# Mutating a nanobody against ribosomal protein bL17

A histidine on a helix of bL17, a protein of the bacterial large ribosomal subunit, sits where the framework, CDR2 and CDR3 of a starting nanobody converge. All structures and outcomes here are model predictions, untested by experiment.

Target sequence: MKNRKLGRDSAHRKALLRNLSTSLIVHGRIETTEKKAMELRSVADKLVTLAKRGDLHARREAAKIVFNVVADEKTGQTALQKLFDEVGPKYADRNGGYTRVIKTEMRRGDAAPMAIIEFV

Starting nanobody: QVQLVESGGGLVQPGRSLRLSCAASGYISGPSVMAWYRQAPGKQRELVASIFWFDGPEYADSVKGRFTISRDNGKNTVYLQMNSLKPEDTAVYYCNVMDKDYWGQGTQVTVSS

Predicted structure:
Amino acid sequence: MKNRKLGRDSAHRKALLRNLSTSLIVHGRIETTEKKAMELRSVADKLVTLAKRGDLHARREAAKIVFNVVADEKTGQTALQKLFDEVGPKYADRNGGYTRVIKTEMRRGDAAPMAIIEFV
Amino acid sequence: QVQLVESGGGLVQPGRSLRLSCAASGYISGPSVMAWYRQAPGKQRELVASIFWFDGPEYADSVKGRFTISRDNGKNTVYLQMNSLKPEDTAVYYCNVMDKDYWGQGTQVTVSS
């Protein structure tokens, strides 16, 4: 029988990636470990591809990943709205490579390497 | 460079409460996902509670209903309120920023009659 602890760890990692991808949309750039930035790259590519399609099906698929939170307090714009109304159109003429990963901190020996991931 | 400093540990009797604090001594960019882990003698470190920026907190089954994780708005400070403490909660408790892999030095909690 599959171990329930493995399922919980997987759900926790999924929640972490959802939080990071939503933060990336809201802020345009975030700092995390290099490993997490590389993982997030795939998620971000999927989200931008969905945002470029823009139809109802794409919005529903993106909503499974992006939390329904306010991105701009002044306008009430949500993270999902920002993805489809700003990020998608920005990359209409680009096929892939929507983010870049920039190494940031020189950490001591065994510490995890840090990076910034941001939209190009 | 960010340092996490835990405080609030100590020796307490079963059934009592403690409140752990974790303060960052530097800037942590963007929303952070913060957690408490614990490690009992001879055991592996285990996740106790986590608090996500865009979602509610999550708890290990062994502490659910007794422990509460919370975050101070505008400060990178996270708390763990530990109620109805049991001897099996005895451990070193570590603060962690999950998305950036920052760890504190730990604070000892001992629950003993």

That histidine is the target's His12. Numbering is sequential along each chain, without an antibody scheme, and residues are the nanobody's unless marked as the target's. Each step mutates the parent sequence, the best design so far, and is compared with it.

## p.Lys100Phe

What does p.Lys100Phe in CDR3 do to complex formation? It is predicted to disfavour it strongly. Lys100 lies against target Glu31 and Met114 and hydrogen-bonds to the Glu31 backbone. Phenylalanine lacks that donor and charge, but the variant has no dependable binding pose from which to read a cause. The parent sequence stands.

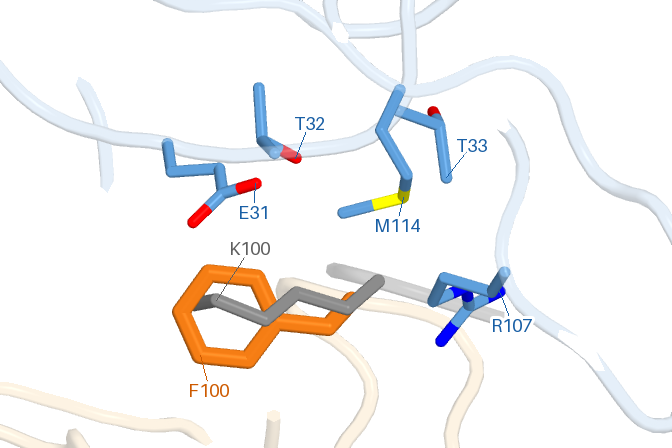
p.Lys100Phe near target Glu31 and Met114, with the old side chain gray, the new one orange and target residues blue. Throughout, dashed lines are the polar contacts of just the one model drawn; the text follows the consensus of the predictions, so the two can differ.

## p.Pro31Ile, p.Trp53Arg, p.Phe54Tyr and p.Met98Glu

Do p.Pro31Ile, p.Trp53Arg, p.Phe54Tyr and p.Met98Glu hurt or help binding? They are predicted to help, and all are carried forward.

In CDR3, Met98 merely rests on target His12, whereas Glu98 also hydrogen-bonds to it, meets target Leu16 and makes a backbone hydrogen bond to target Lys36. In CDR2, Tyr54 preserves the phenylalanine's contacts, while Arg53 loses a backbone hydrogen bond to target Asn19. Ile31 in CDR1 gives up the proline's contact with target His27. Pairing a carboxylate with histidine plausibly contributes, though no mutation is isolated.

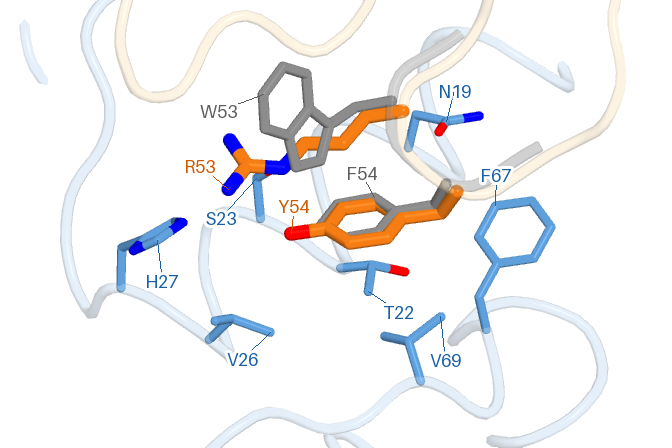
p.Phe54Tyr and p.Trp53Arg near target Asn19, His27 and Phe67.

## p.Phe52Met, p.Tyr54Asn, p.Asp55Phe and p.Asp99Asn

Do p.Phe52Met, p.Tyr54Asn, p.Asp55Phe and p.Asp99Asn make a better binder? No, a far worse one is predicted, with no reliable pose. In the parent sequence, Phe52 covers target His12, Ala15 and Asn19, while Tyr54 reaches target Thr22, Phe67 and Val69. Removing both rings may strip CDR2 of its broad packing surface. However, Asp55, beside target Phe67, and Asp99, bonded to target Thr32 and Thr33, change too.

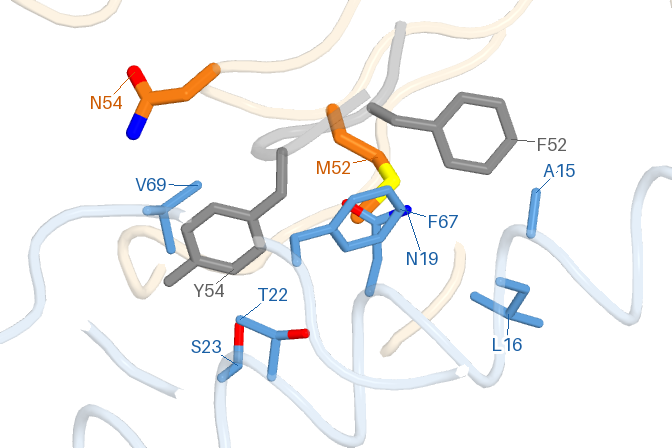
p.Tyr54Asn and p.Phe52Met, laid onto the parent's pose, near target Leu16, Asn19 and Phe67.

## p.Asp101Gly and p.Tyr102Leu

Do p.Asp101Gly and p.Tyr102Leu in CDR3 compromise recognition? Yes, the model predicts they do. Asp101 touches target Ala112 and makes a backbone hydrogen bond to target Arg107, against which Tyr102 rests. Gly101 only grazes target Thr33, Leu102 finds no lasting partner, and Lys100 loses its salt bridge to target Glu31. The smaller side chains seem to loosen this end of the loop.

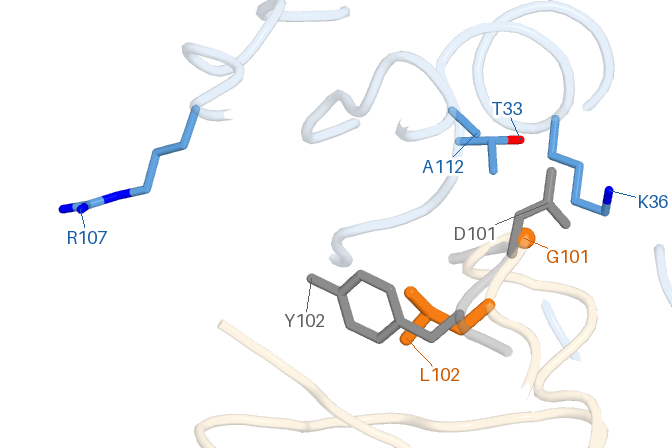
p.Asp101Gly and p.Tyr102Leu near target Thr33, Arg107 and Ala112.

## p.Ser32Leu and p.Lys100Phe

How do p.Ser32Leu and p.Lys100Phe affect the bound state? They are predicted to stabilise it, and both enter the parent sequence.

In CDR1, Leu32 exchanges serine's hydrogen bond to target Ser23 for packing against that residue and target Leu20. Phe100 forfeits the salt bridge to target Glu31 but lies across Glu31, Thr32 and Met114 of the target's strands. Nonpolar contact apparently compensates for the lost polar bonds. The same phenylalanine fared badly in the starting design, so its value seems to depend on Leu32, the earlier mutations, or both.

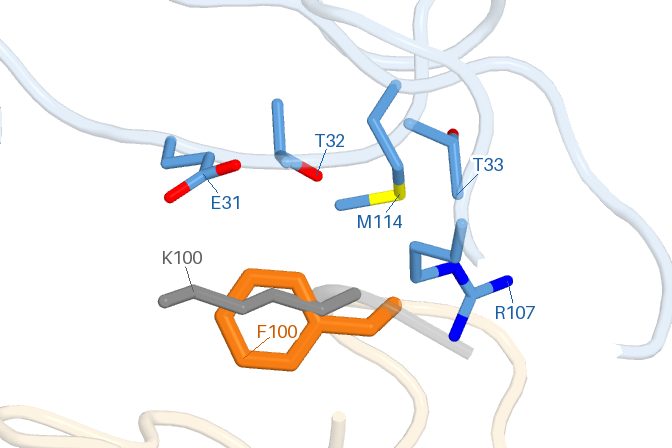
p.Lys100Phe near target Glu31, Thr32 and Met114.

## p.Asp55Phe and p.Glu98Met

Which way does affinity move with p.Asp55Phe and p.Glu98Met? Predicted affinity falls sharply, and no convincing pose remains. Glu98 by now forms a salt bridge with target Arg8 as well as its hydrogen bond to target His12, and methionine's side chain can supply neither. Yet the starting design docks with Met98, so added bulk at position 55, next to target Phe67, may share the blame.

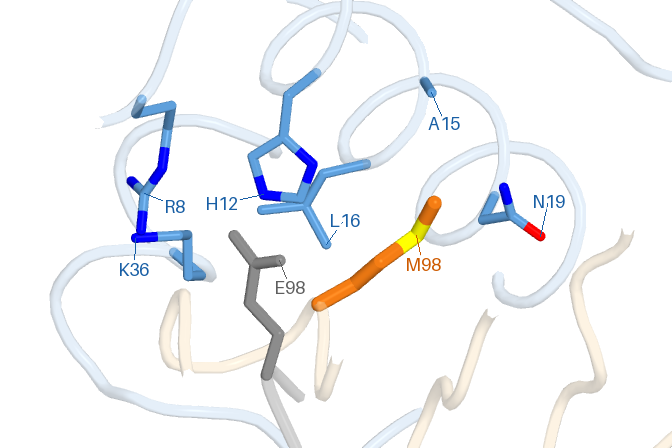
p.Glu98Met near target Arg8, His12 and Lys36.

## p.Arg53Tyr, p.Asp55Ser, p.Asp101Thr and p.Tyr102Phe

What happens to complex formation with p.Arg53Tyr, p.Asp55Ser, p.Asp101Thr and p.Tyr102Phe? It is predicted to be heavily disfavoured. Ser55 gains a hydrogen bond to target Asn19 as Tyr53 loses one, and Phe102 meets target Gly109 and Asp110. Neutral Thr101 cannot keep the salt bridge that Asp101 now makes with target Lys36, which pairs with Asp99 instead. The nanobody shifts, breaking framework hydrogen bonds from Tyr37 to target Arg8 and Leu47 to target Leu6, losses that probably outweigh the gains.

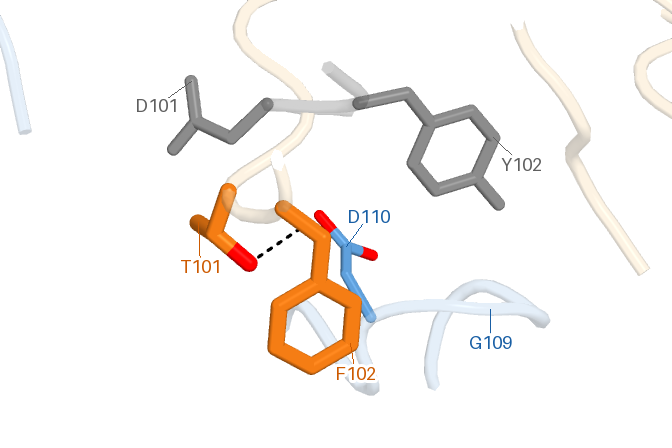
p.Asp101Thr and p.Tyr102Phe, with the old binder laid onto the new pose, near target Gly109 and Asp110.

## p.Glu98His and p.Phe100Leu

Do p.Glu98His and p.Phe100Leu hurt or help? They are expected to hurt binding badly. His98 still hydrogen-bonds to target His12 but loses the salt bridge to target Arg8. Leu100 keeps target Met114 while leaving target Glu31 and Thr32, and framework contacts with target Leu6 and Arg8 go too. Both the missing charge and the missing phenyl ring could matter.

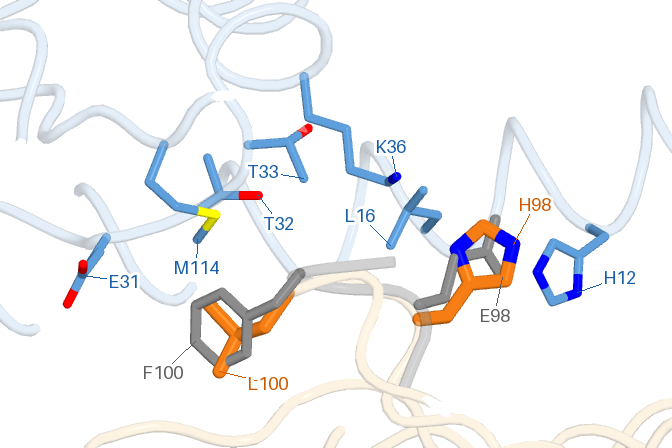
p.Glu98His and p.Phe100Leu near target His12, Glu31 and Met114.

## p.Ser50Asp and p.Arg53Pro

Do p.Ser50Asp and p.Arg53Pro in CDR2 make a better binder? No, the prediction is much worse, without a trustworthy pose. Ser50 only skims target His12, and aspartate there might crowd the acidic Glu58 and Glu98 already engaging it. Proline restricts the backbone and has no amide hydrogen, which could disrupt position 53's backbone hydrogen bond to target Asn19.

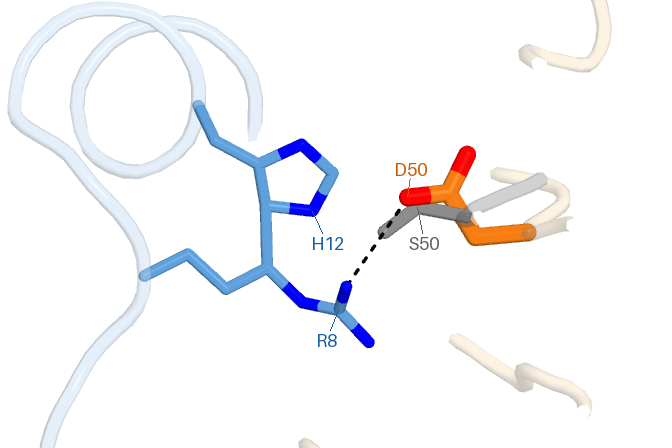
p.Ser50Asp near target Arg8 and His12.

## p.Glu98Asp and p.Asp99His

Do p.Glu98Asp and p.Asp99His compromise recognition? Yes, severely, according to the model, which settles on no clear pose. Aspartate keeps Glu98's charge but may be too short to reach both Arg8 and His12 on the target. Asp99 bonds through its backbone to target Thr32 and Thr33, an arrangement that a bulkier histidine might disturb. Either could be responsible.

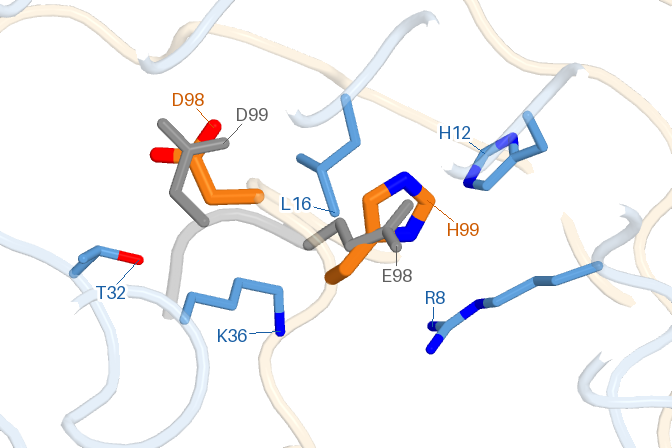
p.Glu98Asp and p.Asp99His, laid onto the parent's pose, near target Arg8, His12 and Thr32.

## p.Asp55Gly

How does p.Asp55Gly affect the bound state? It is predicted to stabilise it, and Gly55 joins the parent sequence. The contacts do not explain the gain: Asp55 presses on target Phe67, glycine scarcely reaches it, and Glu58 loses its packing against target His12. Perhaps glycine eases the CDR2 turn, or avoids holding a charge against an aromatic ring.

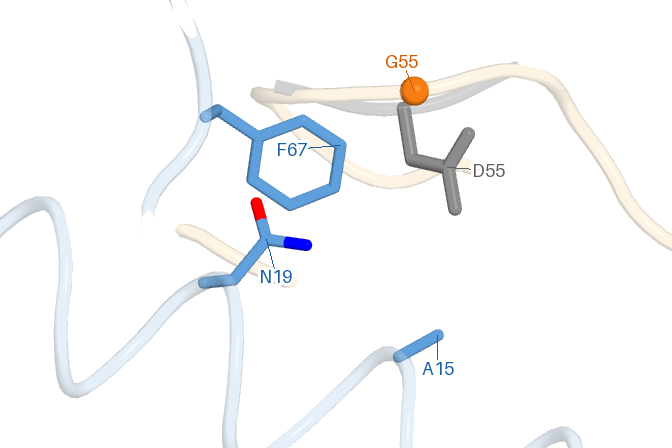
p.Asp55Gly near target Ala15, Asn19 and Phe67.

## p.Phe52Thr and p.Tyr54Thr

Which way does affinity move with p.Phe52Thr and p.Tyr54Thr? Steeply downward, in the prediction, and the pose becomes uncertain. Phe52 spans the target helix from His12 to Asn19, and Tyr54 extends that cover to target Thr22, Phe67 and Val69. Short, branched threonines probably cannot fill the same space.

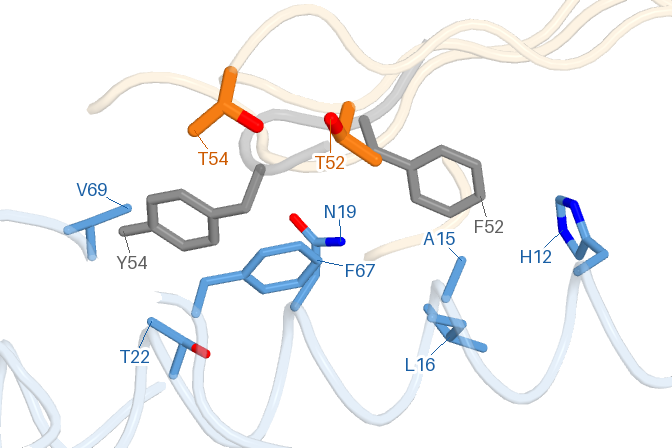
p.Tyr54Thr and p.Phe52Thr, laid onto the parent's pose, near target His12, Asn19 and Phe67.

## p.Ser50Gln and p.Asp101Gly

What do p.Ser50Gln and p.Asp101Gly do to complex formation? They are predicted to disfavour it greatly. The longer Gln50 gains a hydrogen bond to target His12, but Gly101 loses the salt bridge to target Lys36. The nanobody moves, bringing Ile28 onto the target's strands and breaking framework bonds to target Leu6 and Arg8. The new contacts appear to be a poor exchange.

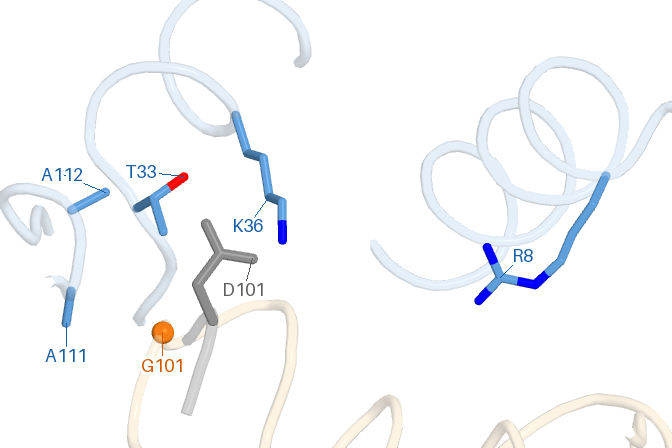
p.Asp101Gly near target Thr33, Lys36 and Ala111.

## p.Phe100Trp

Does p.Phe100Trp hurt or help binding? Neither, to judge by the prediction, so Phe100 stays. Tryptophan still covers target Thr32 and Met114, and swaps packing on target Glu31 for a hydrogen bond to its backbone. This patch seems to accommodate a larger ring without rewarding it.

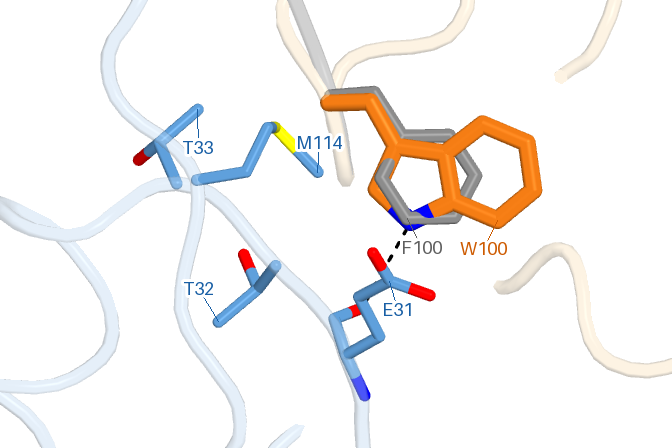
p.Phe100Trp near target Glu31, Thr32 and Met114.

## p.Tyr54Arg and p.Asn96Asp

Do p.Tyr54Arg and p.Asn96Asp make a better binder? No, a much poorer one is predicted, lacking a dependable pose. Asn96 in CDR3 only brushes target Arg8, so aspartate could in principle offer a complementary charge. Arginine, though, replaces Tyr54's ring with a flexible cation beside target Phe67 and Val69. That is a plausible culprit, although it is not tested alone.

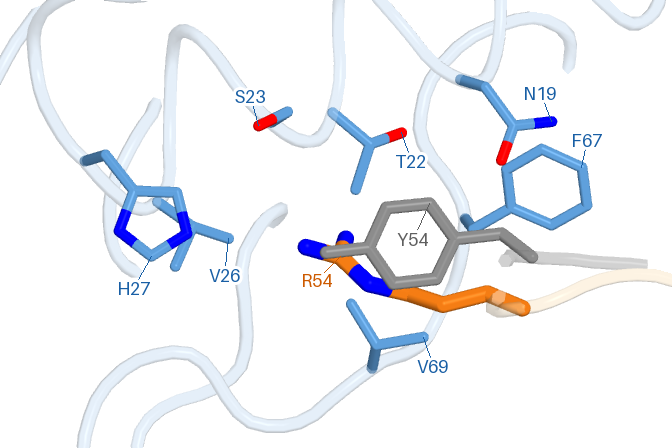
p.Tyr54Arg, laid onto the parent's pose, near target Asn19, Phe67 and Val69.

## p.Phe52Ile and p.Phe100Tyr

Do p.Phe52Ile and p.Phe100Tyr compromise recognition? Yes, it is predicted to suffer greatly, with no credible pose. Isoleucine is hydrophobic but lacks the flat face that Phe52 lays along the target helix. Since position 100 accepts tryptophan, suspicion falls mainly on Ile52, though tyrosine's hydroxyl might also fit poorly near target Thr32 and Met114.

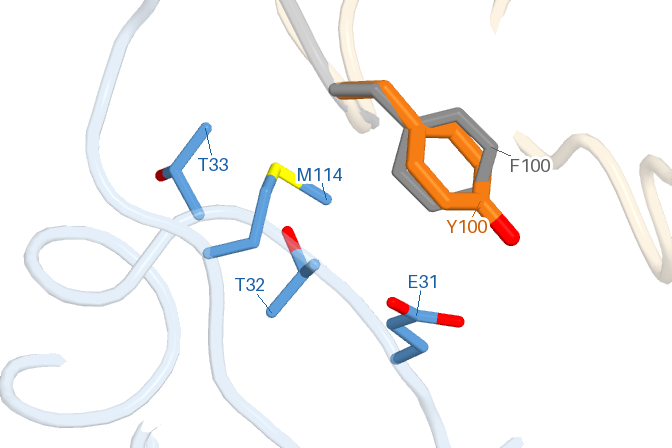
p.Phe100Tyr, laid onto the parent's pose, near target Glu31, Thr32 and Met114.

## p.Asp101Leu

How does p.Asp101Leu affect the bound state? It is predicted to destabilise it markedly. Leucine retains contact with target Thr33 but cannot form the salt bridge to target Lys36. The pose slips, again costing the framework bonds of Tyr37 and Leu47. This single mutation suggests that Asp101's charge helps hold the whole nanobody in position.

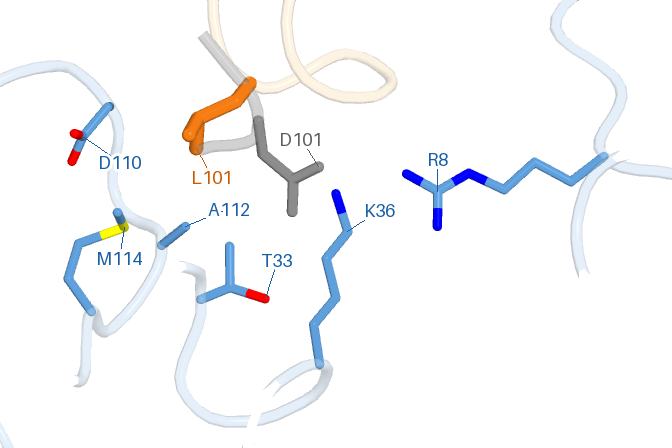
p.Asp101Leu near target Thr33, Lys36 and Met114.

## p.Phe100Asn

Which way does affinity move with p.Phe100Asn? Computed affinity goes down. The small, polar asparagine keeps target Met114 but loses target Glu31 and Thr32, and Asp101 no longer rests on target Thr33. In this parent sequence, a broad ring seems to cover the strands better.

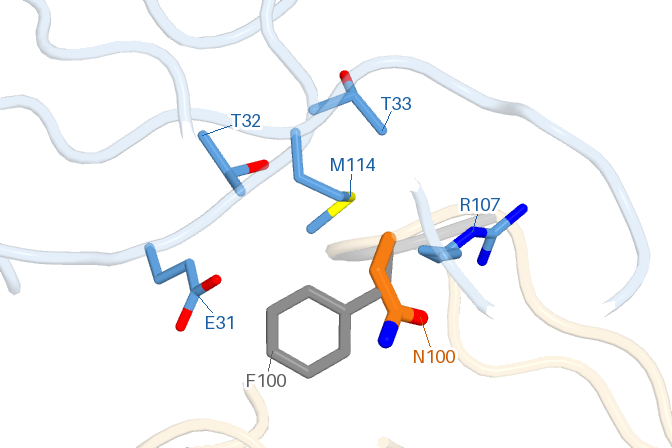
p.Phe100Asn near target Glu31, Thr32 and Met114.

## p.Arg53His

What does p.Arg53His do to complex formation? It is predicted to leave it essentially unaffected, so Arg53 stays. Arginine here hardly touches target Asn19, while His53 makes a backbone hydrogen bond to it. Neither side chain appears to contribute much.

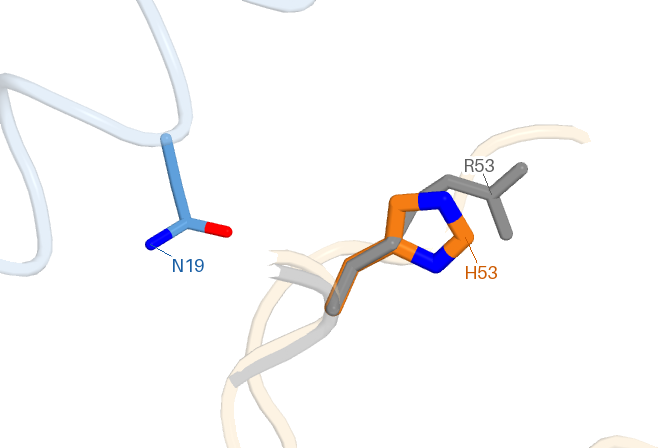
p.Arg53His near target Asn19.

## The resulting design

The best design carries p.Pro31Ile, p.Ser32Leu, p.Trp53Arg, p.Phe54Tyr, p.Asp55Gly, p.Met98Glu and p.Lys100Phe. It is predicted to bind far better than the start, with a confidently modelled interface.

Final sequence: QVQLVESGGGLVQPGRSLRLSCAASGYISGILVMAWYRQAPGKQRELVASIFRYGGPEYADSVKGRFTISRDNGKNTVYLQMNSLKPEDTAVYYCNVEDFDYWGQGTQVTVSS

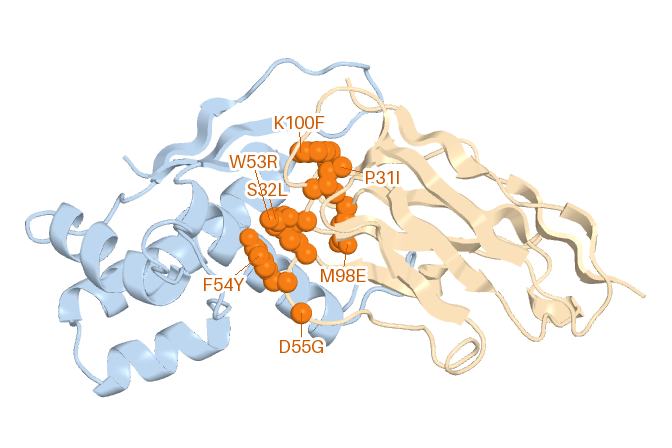
The final complex, with the target pale blue, the binder pale orange and side chains that differ from the start as orange spheres.

## What does bL17 want from a binder?

The predictions favour acidic side chains in CDR3: Glu98 between the target's Arg8 and His12, and Asp101 against its Lys36. They also favour aromatic cover, with Phe52 along the target helix, Tyr54 towards target Phe67 and Val69, and phenylalanine or tryptophan at 100 over target Thr32 and Met114. The benefit at 100 depends on the surrounding sequence, and the evidence for 52, 54 and 98 comes from combined mutations.

Around these, the favoured design has Leu32 against target Leu20, glycine at 55, and Asp99's backbone bonded to target Thr32 and Thr33. Framework residues Tyr37, Arg45, Leu47 and Trp103 gather around target Leu6. Position 53 takes arginine or histidine about equally well.

The predictions argue against removing the CDR2 rings, shortening or neutralising Glu98, neutralising Asp101, placing a small polar residue at 100, or gaining a contact at the price of the framework's hold on target Leu6 and Arg8.